The binder covered a surface of a CAP domain-containing protein from Eubacteriales made up of an exposed strand edge, the loops around it and an adjoining helix. Its 75 residues formed a minibinder that laid its second strand along that edge and rested its first helix against the target's helix.

Target sequence: MSEDAKTVGVGHYNGGEYGDYWDVLFTAPAATDRAEFAQEVLDLVNVQRANNGLSPVVLGDEKLNVAAQQRAVEIATVTSHTRPDGTSCFTVLDDFNVTDEATGENAAWGQVTPEEVVNDWMNSEGHRANILNPDAHKMGFGYYSDNSSEWGRQWIQIFTE

Starting binder sequence: MYSVSIEHYDKDNKVKDMSLQKHLTKEQADALVKAMLKRYNPNGDAYGIYRAGNEITYIFRDGDEYYELTVEEER

Predicted structure:
Amino acid sequence: MSEDAKTVGVGHYNGGEYGDYWDVLFTAPAATDRAEFAQEVLDLVNVQRANNGLSPVVLGDEKLNVAAQQRAVEIATVTSHTRPDGTSCFTVLDDFNVTDEATGENAAWGQVTPEEVVNDWMNSEGHRANILNPDAHKMGFGYYSDNSSEWGRQWIQIFTE
Amino acid sequence: MYSVSIEHYDKDNKVKDMSLQKHLTKEQADALVKAMLKRYNPNGDAYGIYRAGNEITYIFRDGDEYYELTVEEER
């Protein structure tokens, strides 16, 4: 739970309707969740890399993570490595002035927790190959939750050299 | 060098997950194809193979679900 969730744990603080208070706190913007999820996914990835004799990857800087976040938003409606404008997913790096060379993209829909998505990725040949790529040194992370999307939750990794 | 994309489709032909790898050697791309064959088609070739330009797409089935693995030679 985030620091915000601990504050929520104070509960029926304003006394009114229970449902309204909890709805606001549980549906609050995911910015804190994204930061926590990014770190949790990174930690889980690095356990897998260490188990396979690889150096850890680091979380990318703001530009790389904003690019990955843009991809997470895009795949809510266009379920493809091709962007809505018809270009390769990696052109998102150009849009945000990321000069790192991409090694791959992983995408998933529907998982609720970092543990679920990393487990699923490690049980998939292509996703595992990106996570265990020895040329990958940075991970950009995106997470988007949208009630209107078919799957509700979109997860993105973009790895760079 | 090669790029490999793997798209995983559910029984309703909707994408469940996908990955894209860049800058693979031919051996690395072949290793992904072989891993998918070992897992899904241990007694034979891929369910289907399609060629279009510089791309080769392999189809693998897992019950009612399927995977499309596309190998593309980079410039």

All structures were computed, and every effect on binding was judged from these models rather than measured. Mutations were always in the binder, and each mutant was built on the best design so far.

## Mutant 1: positions 19 and 21

The mutations were S to Q at position 19 and Q to M at position 21. S19 had packed against target G126 and H127, its backbone hydrogen-bonded to H81, while Q21 touched target G126 and N130. The predicted effect on binding was strongly detrimental. No reliable complex emerged, perhaps because glutamine was too long for the serine's site, although either mutation could have been responsible.

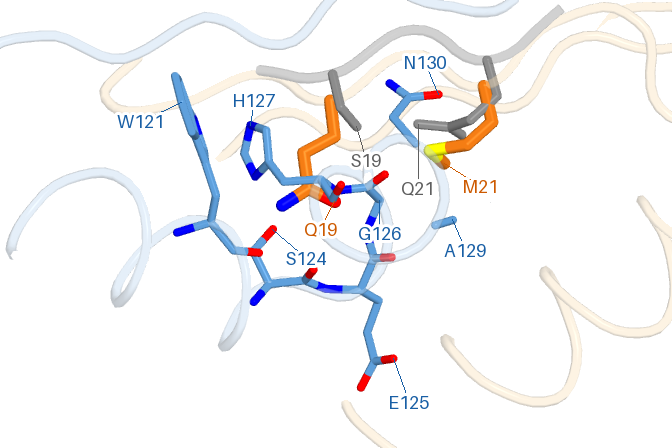
S to Q at 19 and Q to M at 21, overlaid on the earlier pose near target G126, H127 and N130, with old side chains gray, new ones orange and target residues blue. In every panel, a dashed line is a polar contact in that particular model; the description keeps to bonds found in a majority of the models.

## Mutant 2: positions 10 and 32

D to W at position 10 changed a loop residue that grazed target W151, and L to S at position 32 changed a helix residue packed on target E125. In the model, the pair seemed to hurt binding. Neither new residue held a steady contact. Binder Y40 gained a hydrogen bond to the backbone of target E125, but binder H23 lost its bond to target E101. The small, polar serine may have left the helix poorly supported.

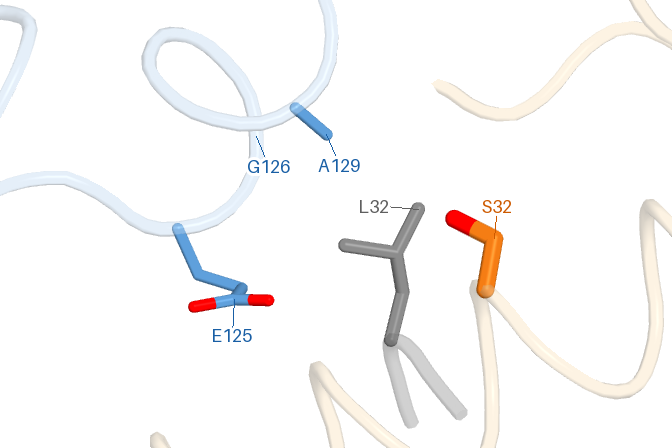
L to S at 32, near target E125, G126 and A129.

## Mutant 3: positions 19 and 20

S to T at position 19 came with L to F at position 20. Beside the serine's site at target G126 and H127, L20 had packed on target H81 and F90 and paired its backbone with E105. The complex was predicted to be far looser than with the best design so far. Its pose was uncertain, suggesting that this stretch had little room for branching or added bulk.

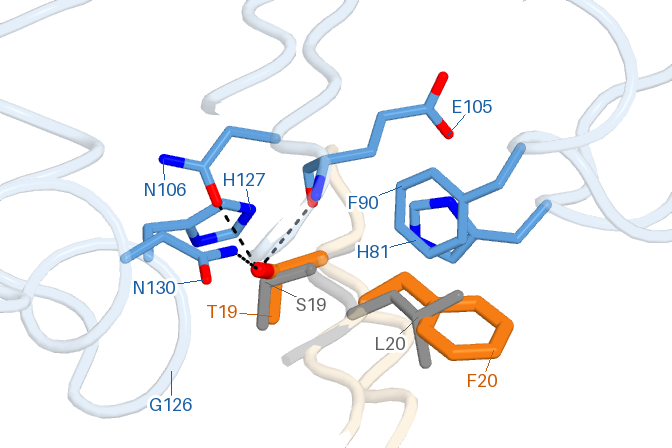
S to T at 19 and L to F at 20, among target H81, F90, G126 and H127.

## Mutant 4: positions 18 and 19

This mutant combined M to F at position 18 with S to G at position 19. M18 had lain against target S80, H81, A107 and W109, and S19 against G126 and H127. For predicted binding, the pair was highly detrimental. The binder could not be placed reliably. A rigid ring may not fit where methionine bends, and glycine tends to destabilize strands.

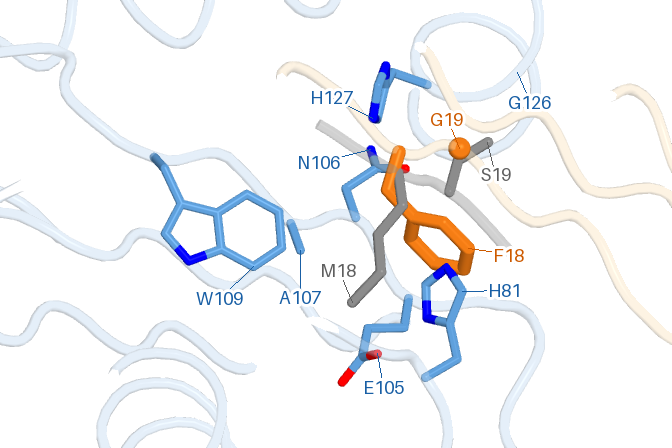
M to F at 18 and S to G at 19, overlaid on the earlier pose near target H81, W109 and H127.

## Mutant 5: positions 16 and 19

K to Q at position 16 accompanied S to R at position 19. K16 had only brushed target A108 and W109, whereas S19 sat against G126 and H127. The variant was dropped, with much worse predicted binding. No dependable pose remained, plausibly because arginine overfilled the serine's site.

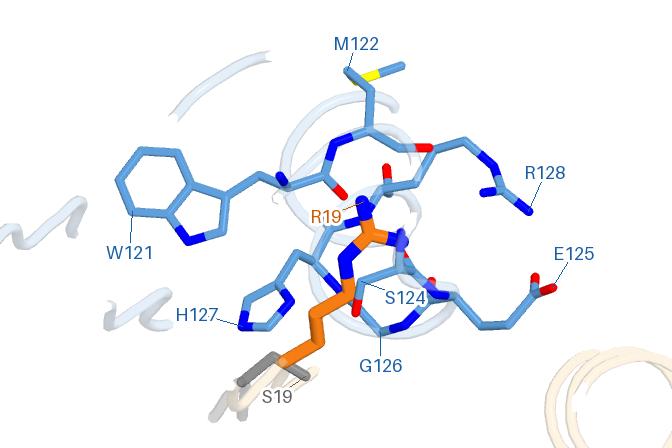
S to R at 19, overlaid on the earlier pose near target E125, G126 and H127.

## Mutant 6: positions 22 and 32

The mutations were K to R at position 22 and L to F at position 32. K22 had formed a salt bridge with target E101 and packed on F90, A102 and T103, while L32 rested on target E125. The computed effect on binding was favorable, and both mutations were carried forward.

R22 kept the lysine's contacts and added a hydrogen bond to the backbone of target A102, as suits a guanidinium group with several donors. F32 extended its packing to target G126, where the lack of a side chain can let a ring lie close. Either could explain the gain, which came although binder Q21 lost its hydrogen bond to G126 and its contact with N130.

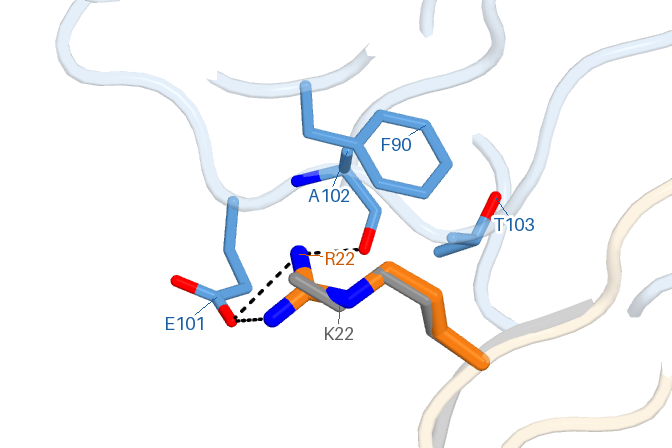
K to R at 22, beside target F90, E101, A102 and T103.

## Mutant 7: positions 14 and 23

K to R at position 14 was paired with H to Y at position 23. K14 had packed and formed a salt bridge with target E150, and H23 had packed and hydrogen-bonded with target E101. These mutations appeared to harm modelled binding. R14 kept the salt bridge without the packing, and Y23 left E101, merely grazing target A129. Weaker hold on both glutamates was a likely cause.

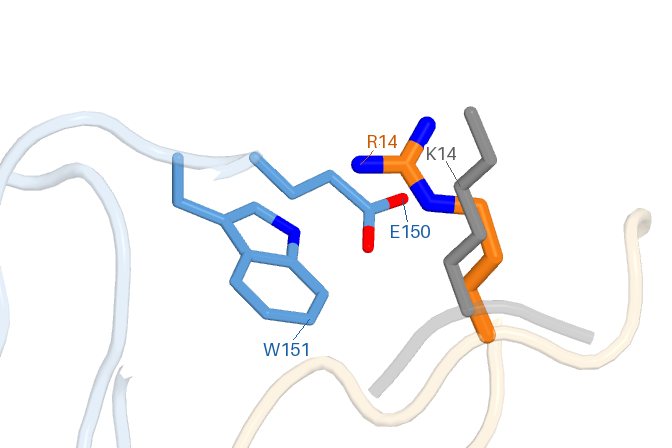
K to R at 14, near target E150 and W151.

## Mutant 8: positions 20 and 21

L to F at position 20 came with Q to I at position 21. L20 had packed on target H81 and F90, and Q21 now lay on target A129. The modelled complex was likely looser than with the best design so far. I21 packed on target G126. F20 kept the leucine's packing partners but lost the backbone hydrogen bond to H81, so the ring may have nudged the strand out of place.

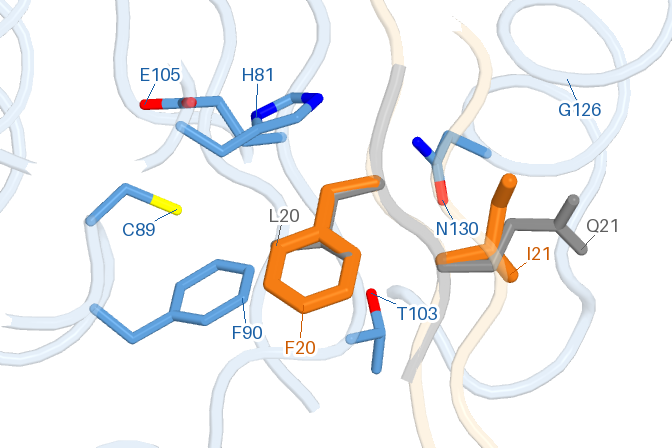
L to F at 20 and Q to I at 21, near target H81, F90, G126 and N130.

## Mutant 9: positions 21 and 46

Q to M at position 21 replaced the residue on target A129, and A to P at position 46 altered a loop residue with no steady target contact. For predicted binding the pair was beneficial, and both were kept.

M21 packed on target G126 and N130, and binder F32 gained contact with A129. A flexible, nonpolar side chain may suit this helix surface, though P46, still off the interface, could have helped by stiffening its loop. Since M21 was tolerated here, the glutamine at 19 became the likelier culprit in mutant 1.

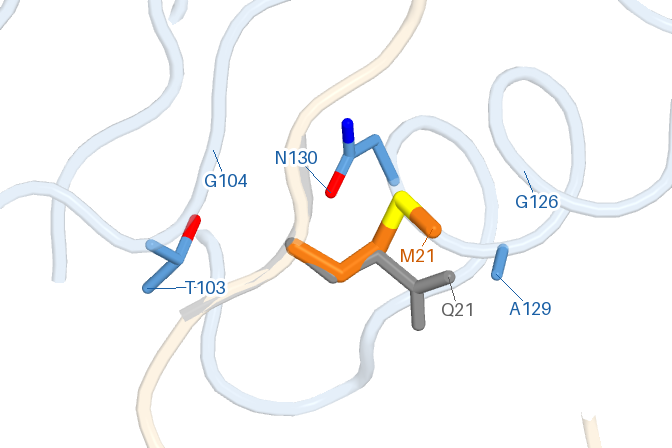
Q to M at 21, beside target G126, A129 and N130.

## Mutant 10: positions 18 and 36

The mutations were M to H at position 18 and M to Y at position 36. M18 had nestled among target T79, S80, H81, A107 and W109, while M36 scarcely reached target E125. Predicted to bind much worse, the variant was discarded. It gave no trustworthy pose. A polar ring may be a poor substitute for the methionine at 18, though the tyrosine could also have interfered.

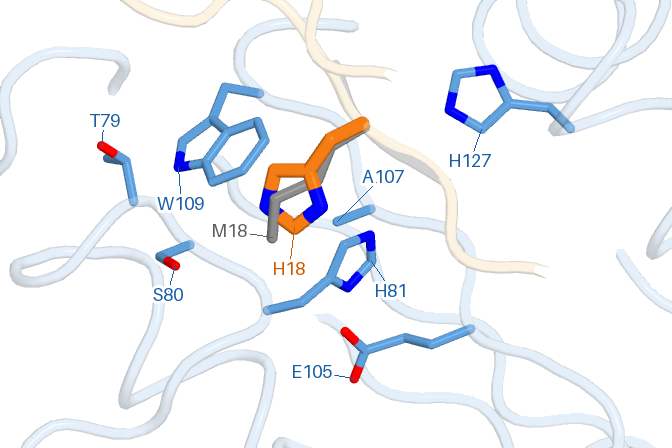
M to H at 18, among target T79, H81, A107 and W109.

## Mutant 11: positions 22 and 23

R to A at position 22 joined H to Y at position 23. Both old residues had engaged target E101, the arginine through a salt bridge and the histidine through a hydrogen bond. The effect on computed binding was severely detrimental. The pose became unreliable, probably because this end of the interface had lost both partners of E101.

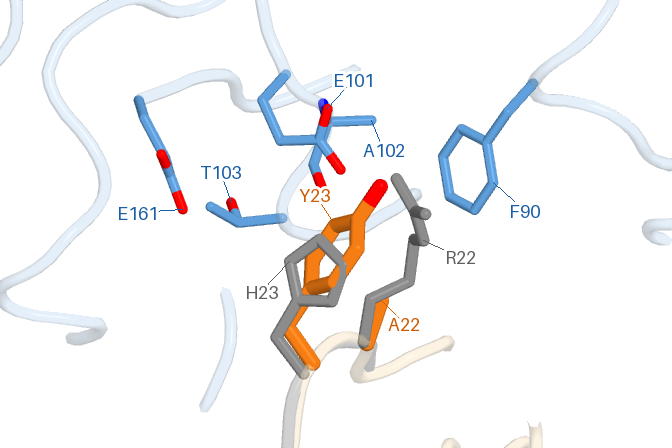
R to A at 22 and H to Y at 23, overlaid on the earlier pose near target F90, E101 and T103.

## Mutant 12: positions 41 and 45

N to E at position 41 and D to E at position 45 changed loop residues that had no lasting contact with the target. The pair seemed to help predicted binding, and both were carried forward. Neither glutamate made a steady contact, and the only new feature was binder R39 approaching the like-charged target R128. The contacts did not explain the gain.

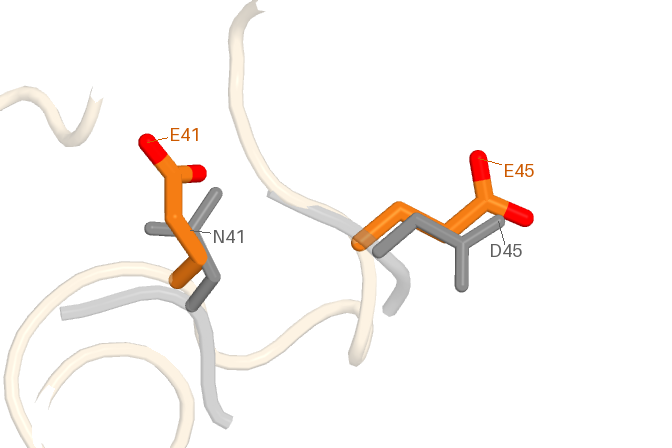
N to E at 41 and D to E at 45, with no target residue close enough to draw.

## Mutant 13: positions 16 and 18

K to V at position 16 came with M to T at position 18. K16 had paired its backbone with target W109, and M18 had packed on target T79, S80, H81, A107 and W109. The predicted complex was much looser than with the best design so far. V16 touched target W151 but lost the backbone pairing. T18 kept its backbone hydrogen bonds yet packed only on W109, so threonine was probably too short to fill the site.

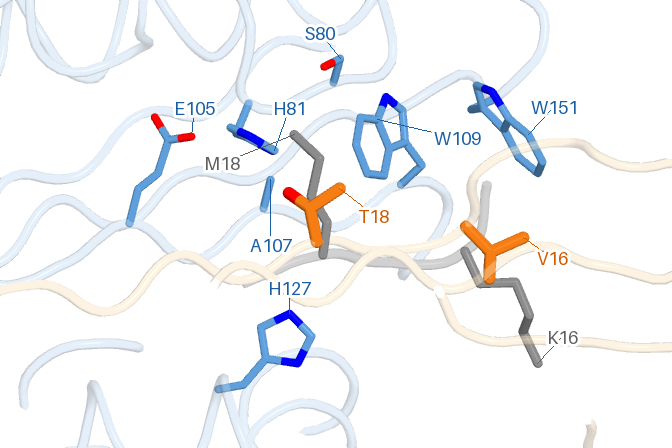
K to V at 16 and M to T at 18, near target H81, A107, W109 and W151.

## Mutant 14: positions 14 and 19

K to Y at position 14 replaced the salt-bridge partner of target E150, and S to H at position 19 replaced the residue against target G126 and H127. For modelled binding, the pair was very detrimental. No convincing complex formed, which could reflect the lost charge, crowding at 19, or both.

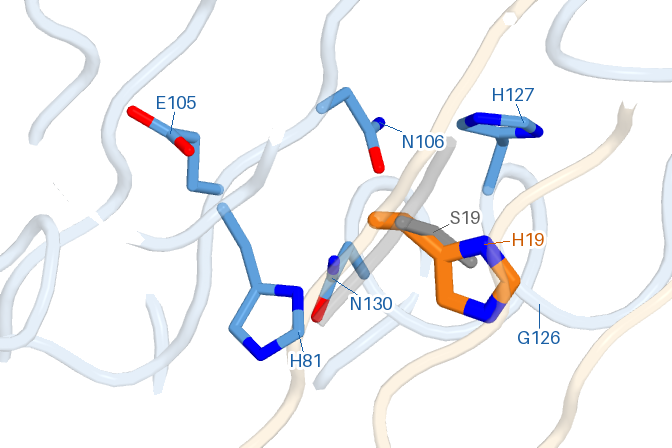
S to H at 19, near target H81, G126 and H127.

## Mutant 15: positions 18 and 20

M to Q at position 18 and L to Y at position 20 changed the residues that had packed on target H81, along with W109 and F90 respectively. This variant was set aside, being expected to bind far worse. Its placement was uncertain. Polar groups may have been costly to bury against these rings.

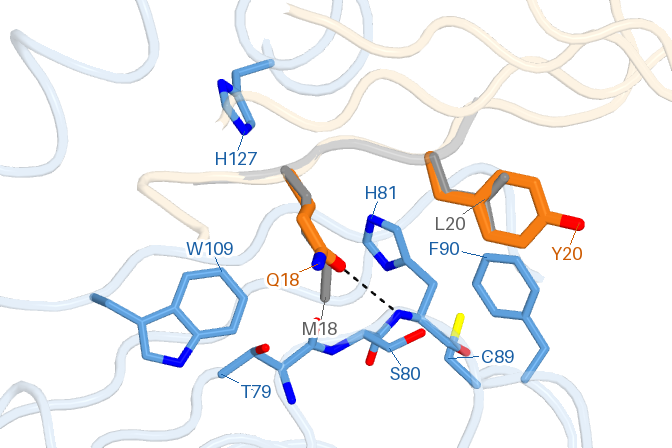
M to Q at 18 and L to Y at 20, near target H81, F90 and W109.

## Mutant 16: positions 18 and 20

M to L at position 18 and L to F at position 20 kept both residues nonpolar at their sites around target H81, W109 and F90. The predicted effect on binding was heavily detrimental. L18 retained most of the methionine's contacts but missed target T79. F20 reached target C89 and again lost the backbone hydrogen bond to H81. Shape, as well as hydrophobicity, seemed to matter here.

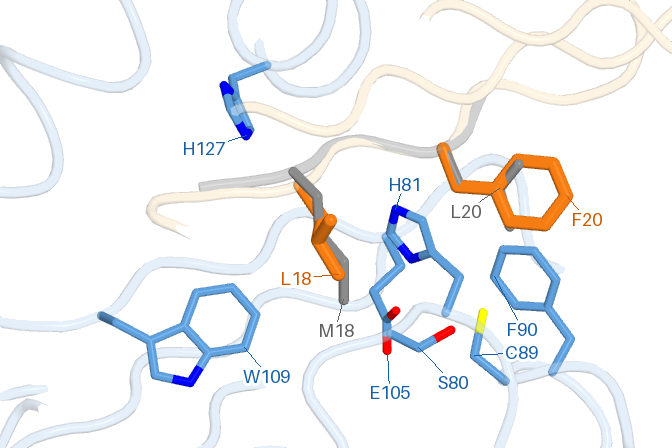
M to L at 18 and L to F at 20, near target H81, C89, F90 and W109.

## Mutant 17: positions 17 and 22

D to N at position 17 accompanied R to A at position 22. D17 had packed on target A108 and H127, and R22 had bonded with target E101 and A102. In the prediction, the pair seemed to hurt binding badly. N17 touched only H127, and binder K16 lost its pairing with target W109. A22 kept its backbone pairing with target T103 but lost the salt bridge and the bond to A102, a likely part of the cost.

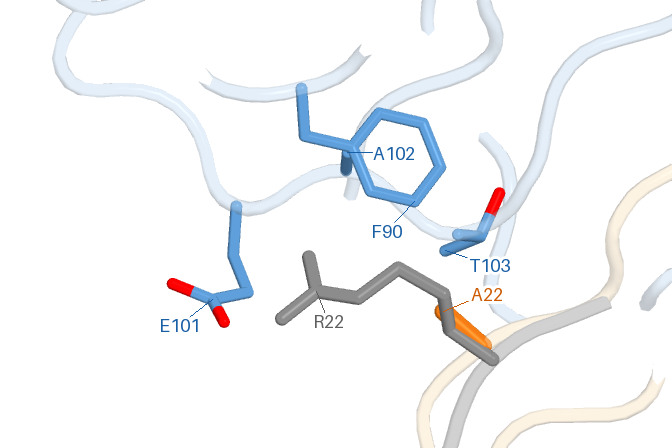
R to A at 22, beside target F90, E101, A102 and T103.

## Mutant 18: positions 6 and 35

I to Y at position 6, in the first strand, came with A to L at position 35, in the helix. The old residues had only skimmed target G126 and E125, respectively. The computed complex was likely far looser than with the best design so far. No reliable pose was found. The larger side chains may have crowded the target's helix or disturbed the binder's own fold.

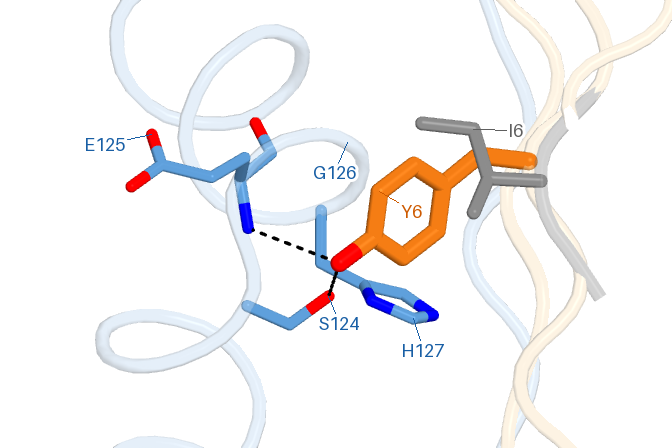
I to Y at 6, near target E125, G126 and H127.

## Mutant 19: positions 6 and 22

The mutations were I to L at position 6 and R to F at position 22. I6 had lightly touched target G126, while R22 lay on target F90 and bonded with E101 and A102. For predicted binding, the pair was strongly detrimental. The model gave no dependable pose, plausibly because phenylalanine offers neither a positive charge nor side-chain hydrogen bonds.

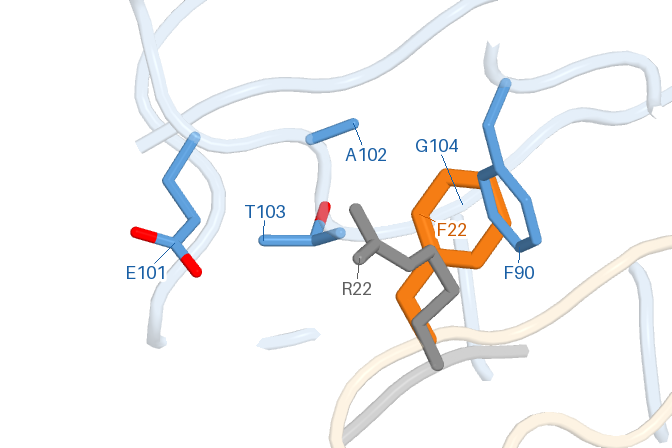
R to F at 22, near target F90, E101 and T103.

## What the predictions favor for this target

The best design overall was mutant 12, with a confidently modelled interface and far better predicted binding than the start. It carried Q to M at position 21, K to R at position 22, L to F at position 32, N to E at position 41, D to E at position 45 and A to P at position 46.

Final binder sequence: MYSVSIEHYDKDNKVKDMSLMRHLTKEQADAFVKAMLKRYEPNGEPYGIYRAGNEITYIFRDGDEYYELTVEEER

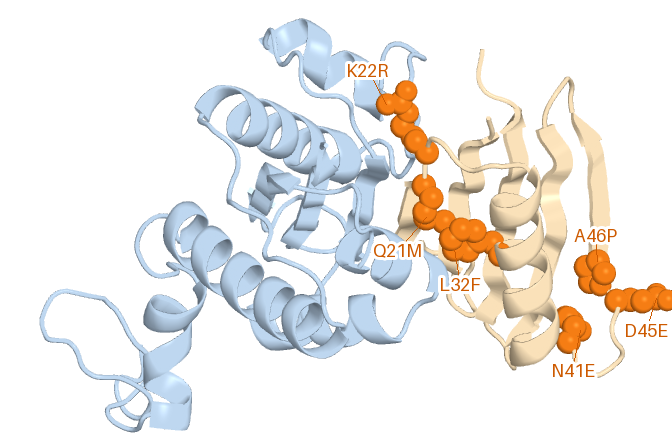
The final complex, with the target pale blue, the binder pale orange and the side chains that differ from the start as orange spheres.

Because mutations came in pairs, preferences at single positions remained inferences. Binder positions 16 to 22 carried the interface, pairing their backbone with target W109, A107, E105 and T103. The predictions favored a long, flexible, nonpolar methionine at 18 against target H81 and W109, a small serine at 19 against G126 and H127, and leucine at 20 against H81 and F90. Every mutant that altered one of these three fared worse.

Around that core, the models favored methionine at 21 and phenylalanine at 32 on the target's helix, arginine at 22 and histidine at 23 for target E101, and lysine at 14 for target E150. They argued against rings at 18 to 20, polar or shorter side chains at 18, enlarging 6 and 35 together, and removing the positive charge at 22.